What an XRE family transcriptional regulator wants from a minibinder

The target is an XRE family transcriptional regulator from an unclassified Halomonas, possibly only one domain of it.

Target sequence: MAEMERNEPKRRLISDAKELAKIRKITQAQMAEEMGVPHRTLEEWLQFRRMPKAPGTTLLQRWVDAHQGRTT

Starting binder, and first lead: SESEARAEALYESLVKQLEEVAENGGAEALDRIYEEMFDKLEDLPDDEQVEKLYKLFDKYKKLRRKAKAREAANQ

None of these binders has been made or tested in a laboratory; the structures and the binding effects alike are computed predictions.

The first mutation is V50R. Val50 sits on the binder's third helix, where it rests against Thr58 of the target. Is the V50R variant an improvement over the current lead for binding the target?

Prediction: No, it's on par, and the starting design remains the lead. Arg50 makes only slight contact with Thr58. The site probably adds little to binding, so trading a small hydrophobic side chain for a long charged one changes little.

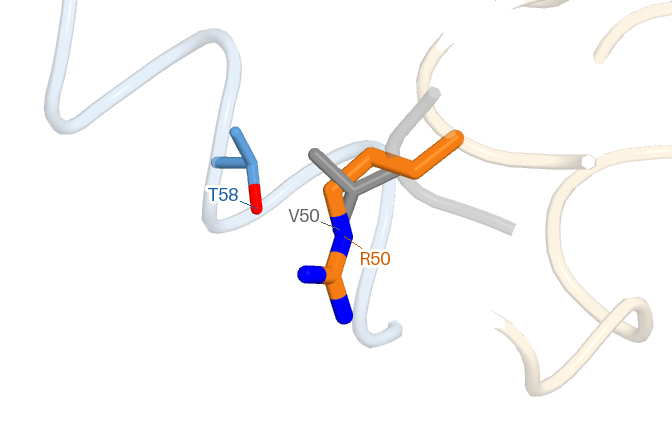
Close-up of V50R, with the old side chain in gray, the new one in orange and the target's Thr58 in blue. Only one of the repeated predictions is pictured each time, with dashes for its possible hydrogen bonds; the text follows the consensus of the predictions, so the two can differ.

The next design, built on the same lead, carries F38Q. Phe38, on the binder's second helix, lies among the target's Pro38, Thr41, Trp45, Gly56 and Leu59. After F38Q, does the binder bind the target more or less avidly?

Prediction: Less avidly, it seems, and the lead stays as it was. The model does not place the complex reliably, so Gln38's contacts can't be read. A likely reason is that a polar side chain is a poor substitute for an aromatic ring in such hydrophobic surroundings.

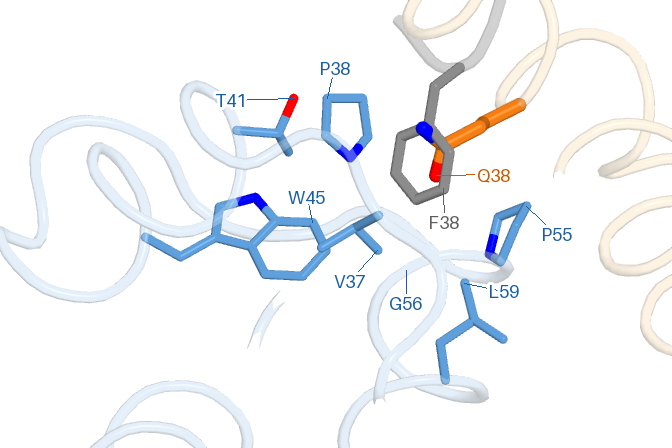
Close-up of F38Q with the target's Val37, Pro38, Thr41, Trp45, Pro55, Gly56 and Leu59.

Now two neighbors on helix 2 change together: Y34F + E35H. In the lead, Tyr34 hydrogen-bonds to the backbone of the target's Gly36 and touches Pro38, while Glu35 lies against Pro38 and Arg40. Would Y34F + E35H help or hurt the interaction with the target?

Prediction: Help. This design becomes the current lead. Phe34 keeps the Pro38 contact but gives up the hydrogen bond; His35 keeps both of Glu35's contacts and adds Thr41. Elsewhere, the binder's Leu53 loses its contact with Pro55. The wider reach of His35 may contribute, but the pair was tried together, so neither mutation can claim the gain.

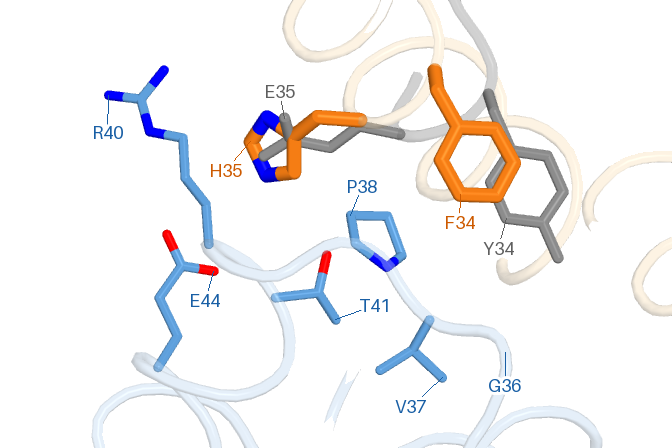
Close-up of Y34F + E35H with the target's Gly36, Val37, Pro38, Arg40, Thr41 and Glu44.

From this new lead, the next mutation is K61A. Lys61, on helix 3, lies against the target's Glu33. Can I order K61A without worrying about losing binding?

Prediction: No, binding likely drops, and the lead is kept. Ala61 has no steady contact with the target, and the whole binder settles into a shifted pose. Leu53 and Phe57 gain contact with Pro55, and Phe57 also reaches Leu59, but Phe57 leaves Glu33 and Phe38 leaves Pro38 and Leu59. The loss of a positive charge beside a negative one is a plausible cause.

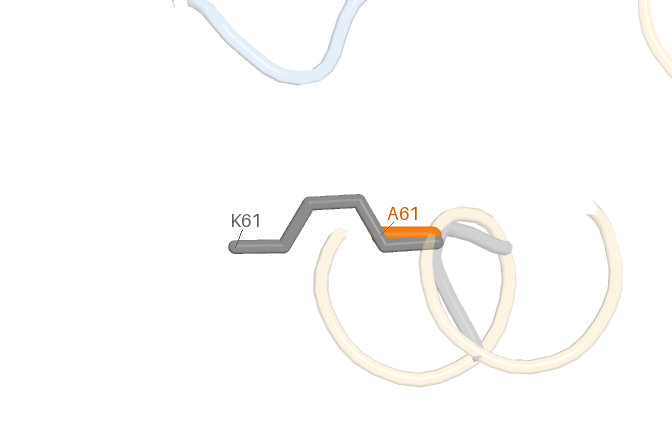
Close-up of K61A, with the old binder laid onto the new pose; no target residue is close enough to be drawn.

The next design changes an aromatic residue on helix 3: F57L. Phe57 touches the target's Glu33 and Gly36. True or false: F57L would boost the binder's affinity for the target.

Prediction: False; affinity goes down, and by a large margin. The lead stands. No dependable pose emerges, so Leu57's contacts are unknown. Leucine is hydrophobic too, which suggests that the aromatic ring itself matters here.

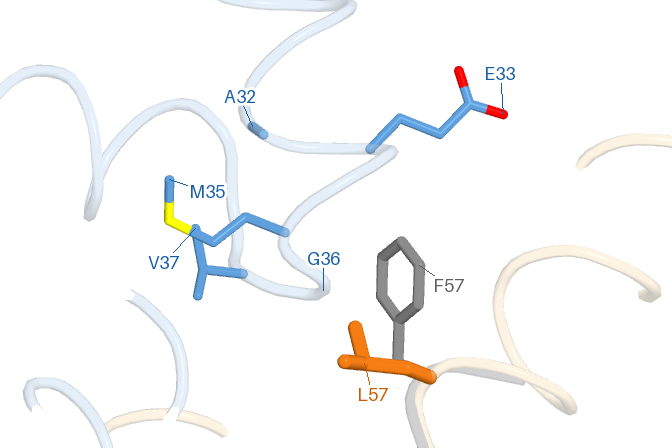
Close-up of F57L, with the variant laid onto the earlier design's pose, and the target's Ala32, Glu33, Met35, Gly36 and Val37.

Next comes E42R on helix 2. Glu42 hydrogen-bonds to the backbone of the target's Lys53 and Gly56, and also touches Lys53 and Pro55. Is the E42R variant an improvement over the current lead for binding the target?

Prediction: No, it's a step backward, so the lead is unchanged. Arg42 puts a positive charge near positively charged Lys53, and the resulting repulsion probably outweighs a new contact between Leu53 and Pro55.

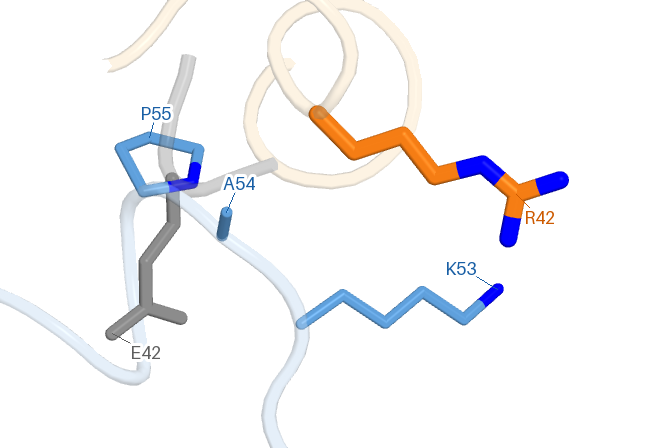
Close-up of E42R, with the old binder laid onto the new pose, and the target's Lys53, Ala54 and Pro55.

Two adjacent residues on helix 3 now change: L53Q + Y54M. Leu53 has light contact with the target's Pro55 and Leu59; Tyr54 lies against Leu59 and hydrogen-bonds to Arg62. After L53Q + Y54M, does the binder bind the target more or less avidly?

Prediction: Far less avidly, it seems, and the lead remains. The model cannot settle on a trustworthy pose. Glutamine brings polarity to a hydrophobic spot, and methionine cannot make tyrosine's hydroxyl hydrogen bond; either could be to blame, and this pair cannot say which.

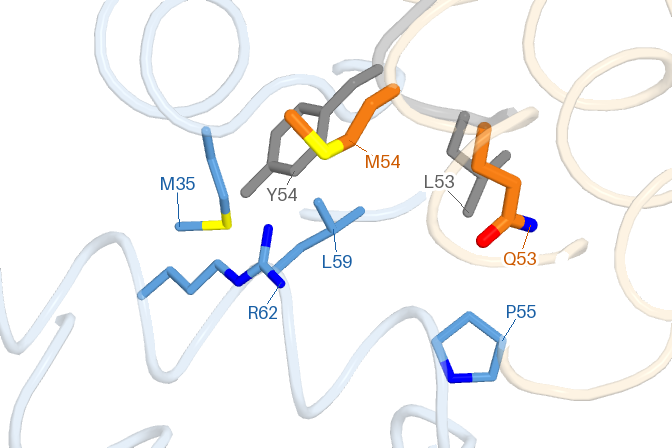
Close-up of L53Q + Y54M, with the variant laid onto the earlier design's pose, and the target's Met35, Pro55, Leu59 and Arg62.

Position 42 returns with a different side chain: E42F. The lead still has Glu42, with its hydrogen bonds to the backbone of Lys53 and Gly56 and its contacts with Lys53 and Pro55. Would E42F help or hurt the interaction with the target?

Prediction: Hurt. The lead holds its place. Phe42 only grazes Pro55. Two contacts appear elsewhere, a salt bridge from the binder's Asp47 to Arg62 and a touch between Leu53 and Pro55, yet they do not make up the difference. Phenylalanine has neither the charge nor the hydrogen-bonding side chain of glutamate, which is the likely cost.

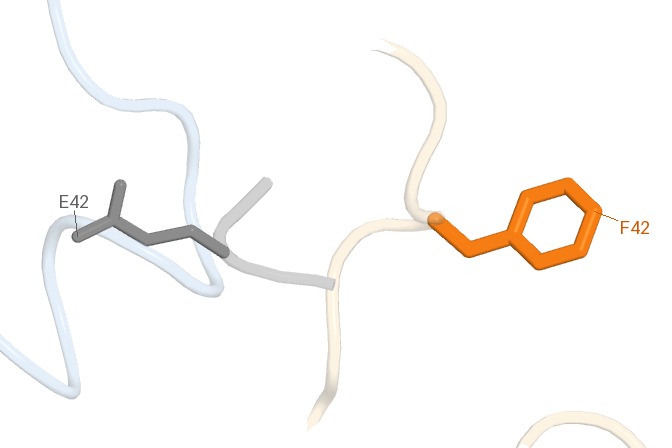
Close-up of E42F, with the old binder laid onto the new pose; no target residue is close enough to be drawn.

The next design carries F38P + D39G in the middle of helix 2. Phe38 touches the target's Val37, Pro38, Thr41, Trp45 and Leu59, and Asp39 forms a salt bridge with Arg50. Can I order F38P + D39G without worrying about losing binding?

Prediction: No, binding likely drops, and steeply. The lead does not change. The predicted pose is too uncertain to show what replaces the old contacts. Proline and glycine both tend to disfavor helices, so the helix itself may suffer along with the lost side chains, but the two effects can't be separated.

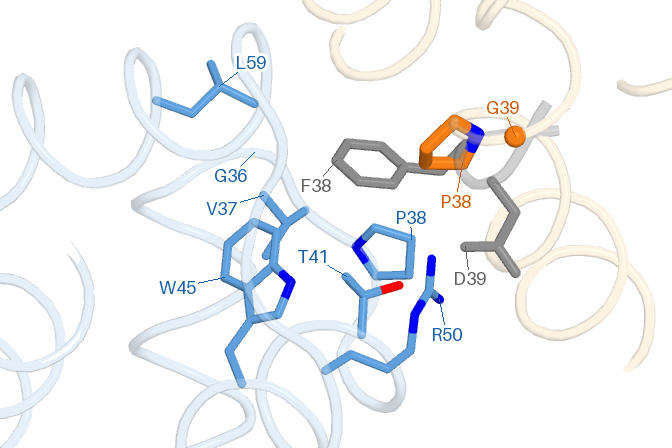
Close-up of F38P + D39G, with the variant laid onto the earlier design's pose, and the target's Gly36, Val37, Pro38, Thr41, Trp45, Arg50 and Leu59.

Another helix 2 pair follows: H35A + E42R. His35 touches the target's Pro38, Arg40 and Thr41, while Glu42 has its hydrogen bonds to the backbone of Lys53 and Gly56 and its contacts with Lys53 and Pro55. True or false: H35A + E42R would boost the binder's affinity for the target.

Prediction: False; affinity goes down, and the lead is retained. Ala35 keeps only a faint contact with Pro38, and Arg42 again sits near Lys53, while Leu53 gains Pro55. The repulsion between positive charges probably matters, since E42R alone was also predicted to hurt; what H35A adds is unclear.

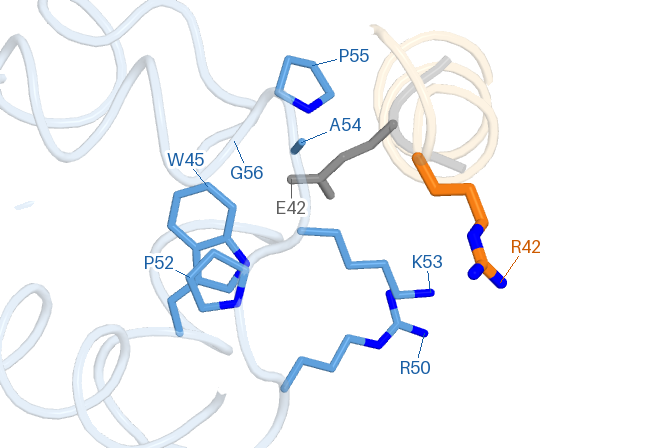
Close-up of E42R from the H35A + E42R design, with the target's Trp45, Arg50, Pro52, Lys53, Ala54, Pro55 and Gly56.

One mutation from an earlier pair is now tried alone: L53Q. Leu53 has its light contacts with the target's Pro55 and Leu59. Is the L53Q variant an improvement over the current lead for binding the target?

Prediction: No, it's a large step backward, and the lead survives. The pose is again unreliable. This mutation is damaging by itself, even with Tyr54 intact. Polar glutamine probably fits badly beside proline and leucine, although such light contacts don't fully explain so large a loss.

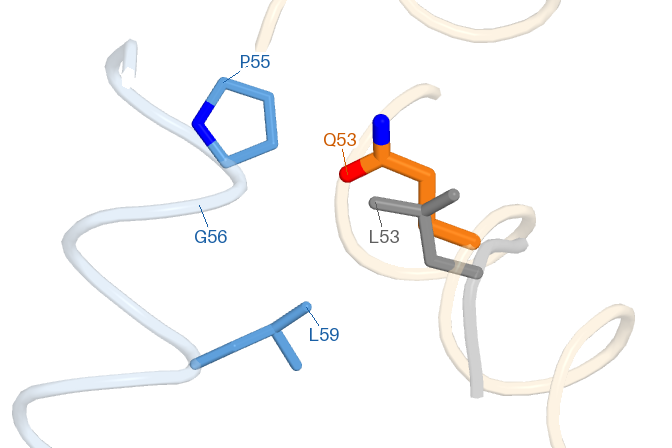
Close-up of L53Q, with the variant laid onto the earlier design's pose, and the target's Pro55, Gly56 and Leu59.

M37A alters a helix 2 residue that has no steady contact with the target. After M37A, does the binder bind the target more or less avidly?

Prediction: Much more avidly, it seems, and this design becomes the current lead. Ala37 doesn't touch the target steadily either. The only new contact is between the binder's Asp47 and the target's Ala54, which hardly accounts for a large gain. The contacts leave the cause open.

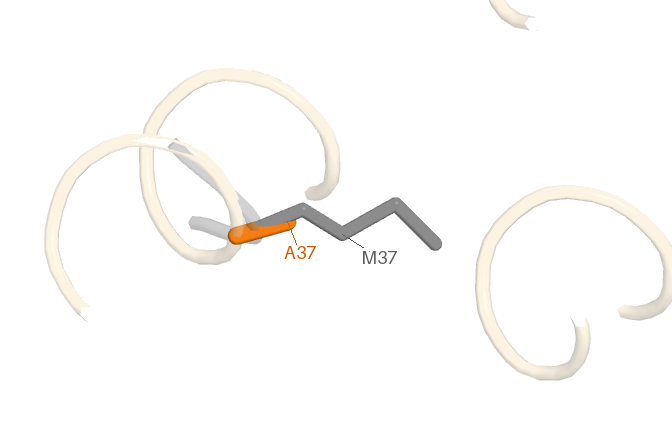
Close-up of M37A; no target residue is close enough to be drawn.

From the M37A lead, the next mutation is F38Y. Phe38 still touches the target's Val37, Pro38, Thr41, Trp45 and Leu59. Would F38Y help or hurt the interaction with the target?

Prediction: Hurt. The M37A design stays in front. Tyr38 keeps every one of those contacts except Trp45. The added hydroxyl is probably unwelcome in mostly hydrophobic surroundings, even though the aromatic ring remains.

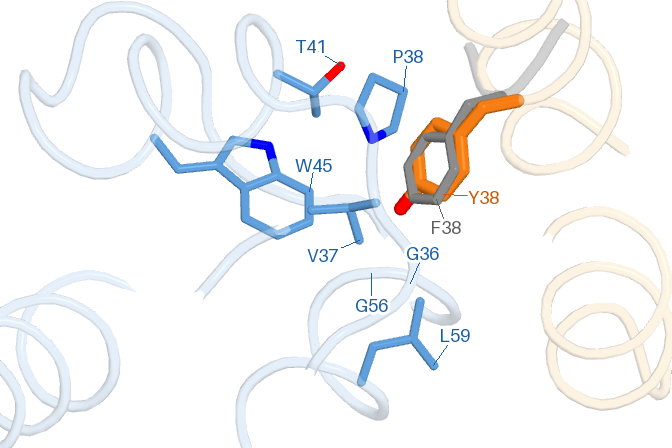
Close-up of F38Y with the target's Gly36, Val37, Pro38, Thr41, Trp45, Gly56 and Leu59.

The next design joins two helices' worth of change: H35S + Y54F. His35 touches the target's Pro38, Arg40 and Thr41; Tyr54 lies against Leu59 and hydrogen-bonds to Arg62. Can I order H35S + Y54F without worrying about losing binding?

Prediction: No, binding likely drops, leaving the lead in place. Ser35 keeps only Pro38. Phe54 still touches Leu59 and Arg62, but without a hydroxyl it can't keep the hydrogen bond. Smaller reach at 35 and lost polarity at 54 are both possible causes, and the pair does not separate them.

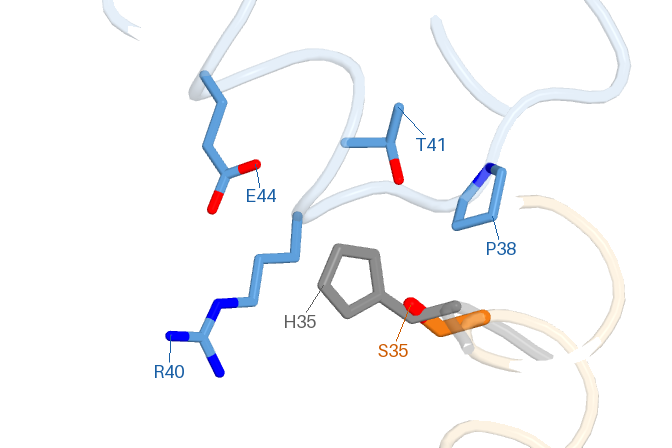
Close-up of H35S from the H35S + Y54F design, with the target's Pro38, Arg40, Thr41 and Glu44.

D39E keeps the charge on helix 2 but lengthens the side chain. Asp39 forms a salt bridge with the target's Arg50. True or false: D39E would boost the binder's affinity for the target.

Prediction: False; affinity stays level, and the lead is not replaced. Glu39 keeps the salt bridge. His35 gains a hydrogen bond to Glu44, while Asp47 loses Ala54 and Glu51 loses a salt bridge with Arg62. Preserving the negative charge probably explains why so little changes.

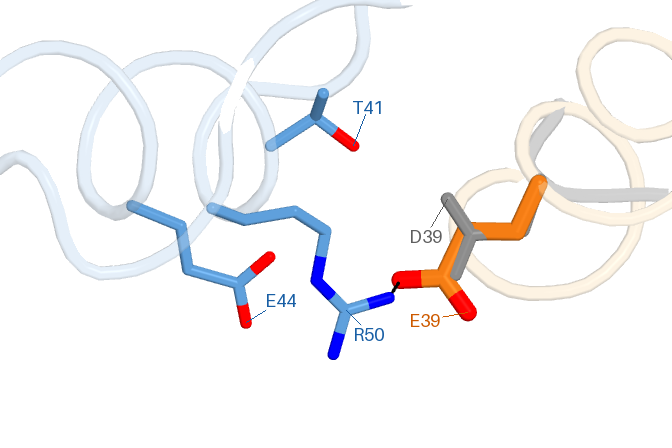
Close-up of D39E with the target's Thr41, Glu44 and Arg50.

Two helix 2 positions change again, now as H35D + E42F. His35 touches the target's Pro38, Arg40 and Thr41, and Glu42 holds the backbone of Lys53 and Gly56 while touching Lys53 and Pro55. Is the H35D + E42F variant an improvement over the current lead for binding the target?

Prediction: No, it's a big step backward, and the lead carries on. No reliable pose shows the new contacts. Losing glutamate's charge and hydrogen bonds at 42 is a likely part of it, as E42F alone was predicted to hurt an earlier lead; the share due to Asp35 is unknown.

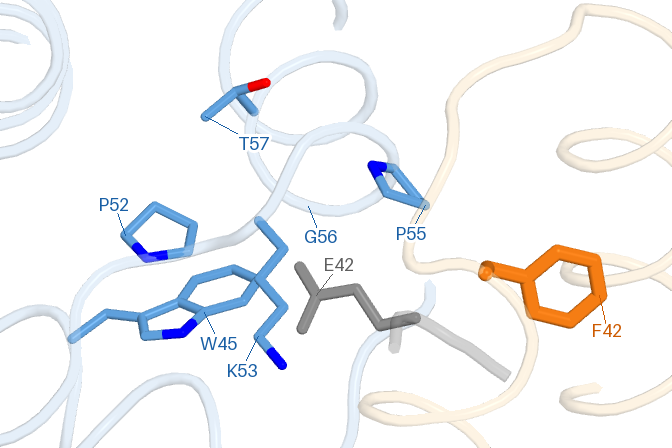
Close-up of E42F from the H35D + E42F design, with the target's Trp45, Pro52, Lys53, Pro55, Gly56 and Thr57.

Position 57 on helix 3 gets a flexible side chain: F57M. Phe57 touches the target's Glu33 and Gly36. After F57M, does the binder bind the target more or less avidly?

Prediction: Far less avidly, it seems, so the lead is untouched. Met57 keeps Gly36 and reaches Leu59, but leaves Glu33. Asp47, Val50 and Glu51 also lose contacts, with Ala54, Thr58 and Arg62 respectively. As with leucine, a hydrophobic side chain without an aromatic ring seems not to be enough.

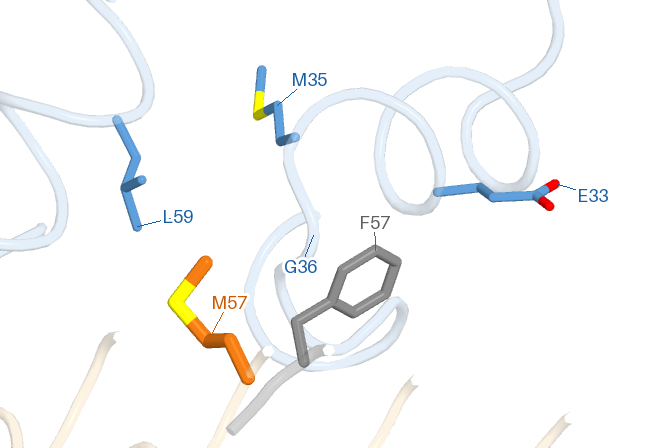
Close-up of F57M with the target's Glu33, Met35, Gly36 and Leu59.

H35E puts the starting design's residue back at position 35, within the current lead. His35 touches the target's Pro38, Arg40 and Thr41. Would H35E help or hurt the interaction with the target?

Prediction: Neither, really, and the lead keeps His35. Glu35 holds on to Pro38 and Arg40 but loses Thr41, while Tyr54 gains contact with Arg62. Glutamate's negative charge near positive Arg40 may offset the lost contact.

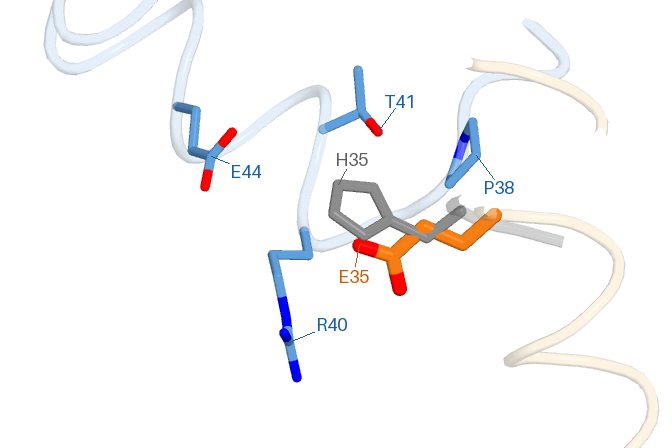
Close-up of H35E with the target's Pro38, Arg40, Thr41 and Glu44.

D39L removes the charge at position 39 altogether. Asp39 forms its salt bridge with the target's Arg50. Can I order D39L without worrying about losing binding?

Prediction: Yes, binding should improve, and this design takes over as the lead. Leu39 still lies against Arg50, though the salt bridge is gone. Contacts from His35 to Pro38, Asp47 to Ala54 and Glu51 to Arg62 also disappear. Leucine may pair well with the nonpolar part of arginine's side chain, but the contact changes alone don't explain the gain.

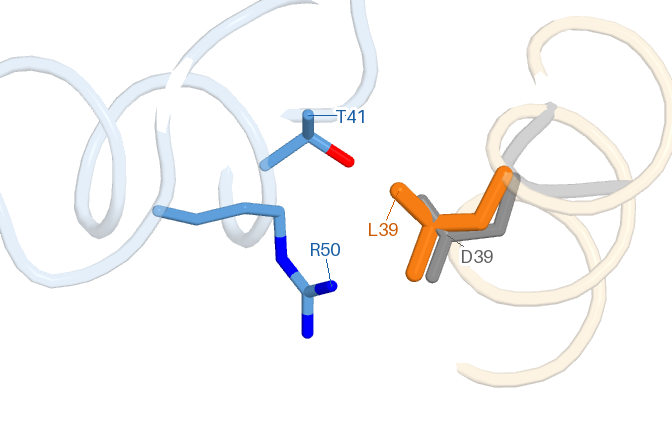
Close-up of D39L with the target's Thr41 and Arg50.

The D39L design is the overall best, predicted to bind far better than the start. It combines Y34F, E35H, M37A and D39L, and its interface is modelled with confidence.

Final binder sequence: SESEARAEALYESLVKQLEEVAENGGAEALDRIFHEAFLKLEDLPDDEQVEKLYKLFDKYKKLRRKAKAREAANQ

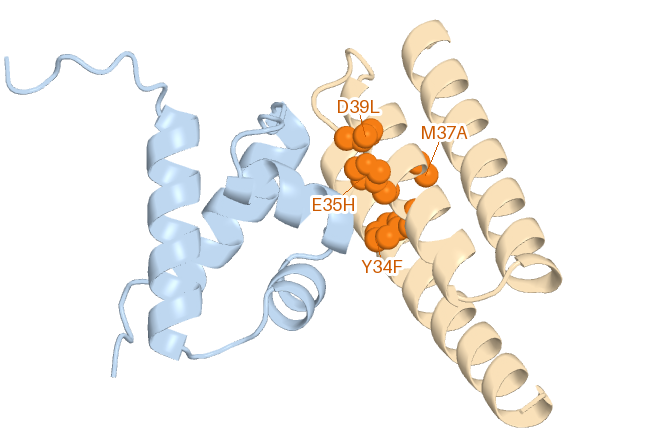
The whole final complex, with the target in pale blue, the binder in pale orange, and the side chains that differ from the start as orange spheres.

What does this target want from a binder? The predictions favor a hydrophobic core on helices 2 and 3. Position 38 wants phenylalanine, set among Val37, Pro38, Thr41, Trp45 and Leu59 of the target; glutamine and even tyrosine are predicted to weaken binding. Position 57 wants phenylalanine near Glu33 and Gly36, since leucine and methionine both cost a great deal. Position 53 wants a hydrophobic residue such as leucine beside Pro55 and Leu59, not glutamine.

Charge matters around that core. Position 42 wants glutamate, which holds the backbone of Lys53 and Gly56; avoid arginine and phenylalanine there. Position 61 favors lysine over alanine near Glu33. At position 39, a salt bridge with Arg50 is workable but not required, as leucine is predicted to do better.

Other lessons are looser. Histidine and glutamate look equivalent at 35 in the later lead, while alanine, serine and aspartate appeared only in losing pairs. Phenylalanine at 34 belongs to a winning pair but was never tested alone. Tyrosine at 54 is worth keeping, though its replacements also came only in pairs. Position 50 tolerates valine or arginine. Alanine at 37 is strongly favored over methionine, a reminder that a residue without steady contact with the target can still matter.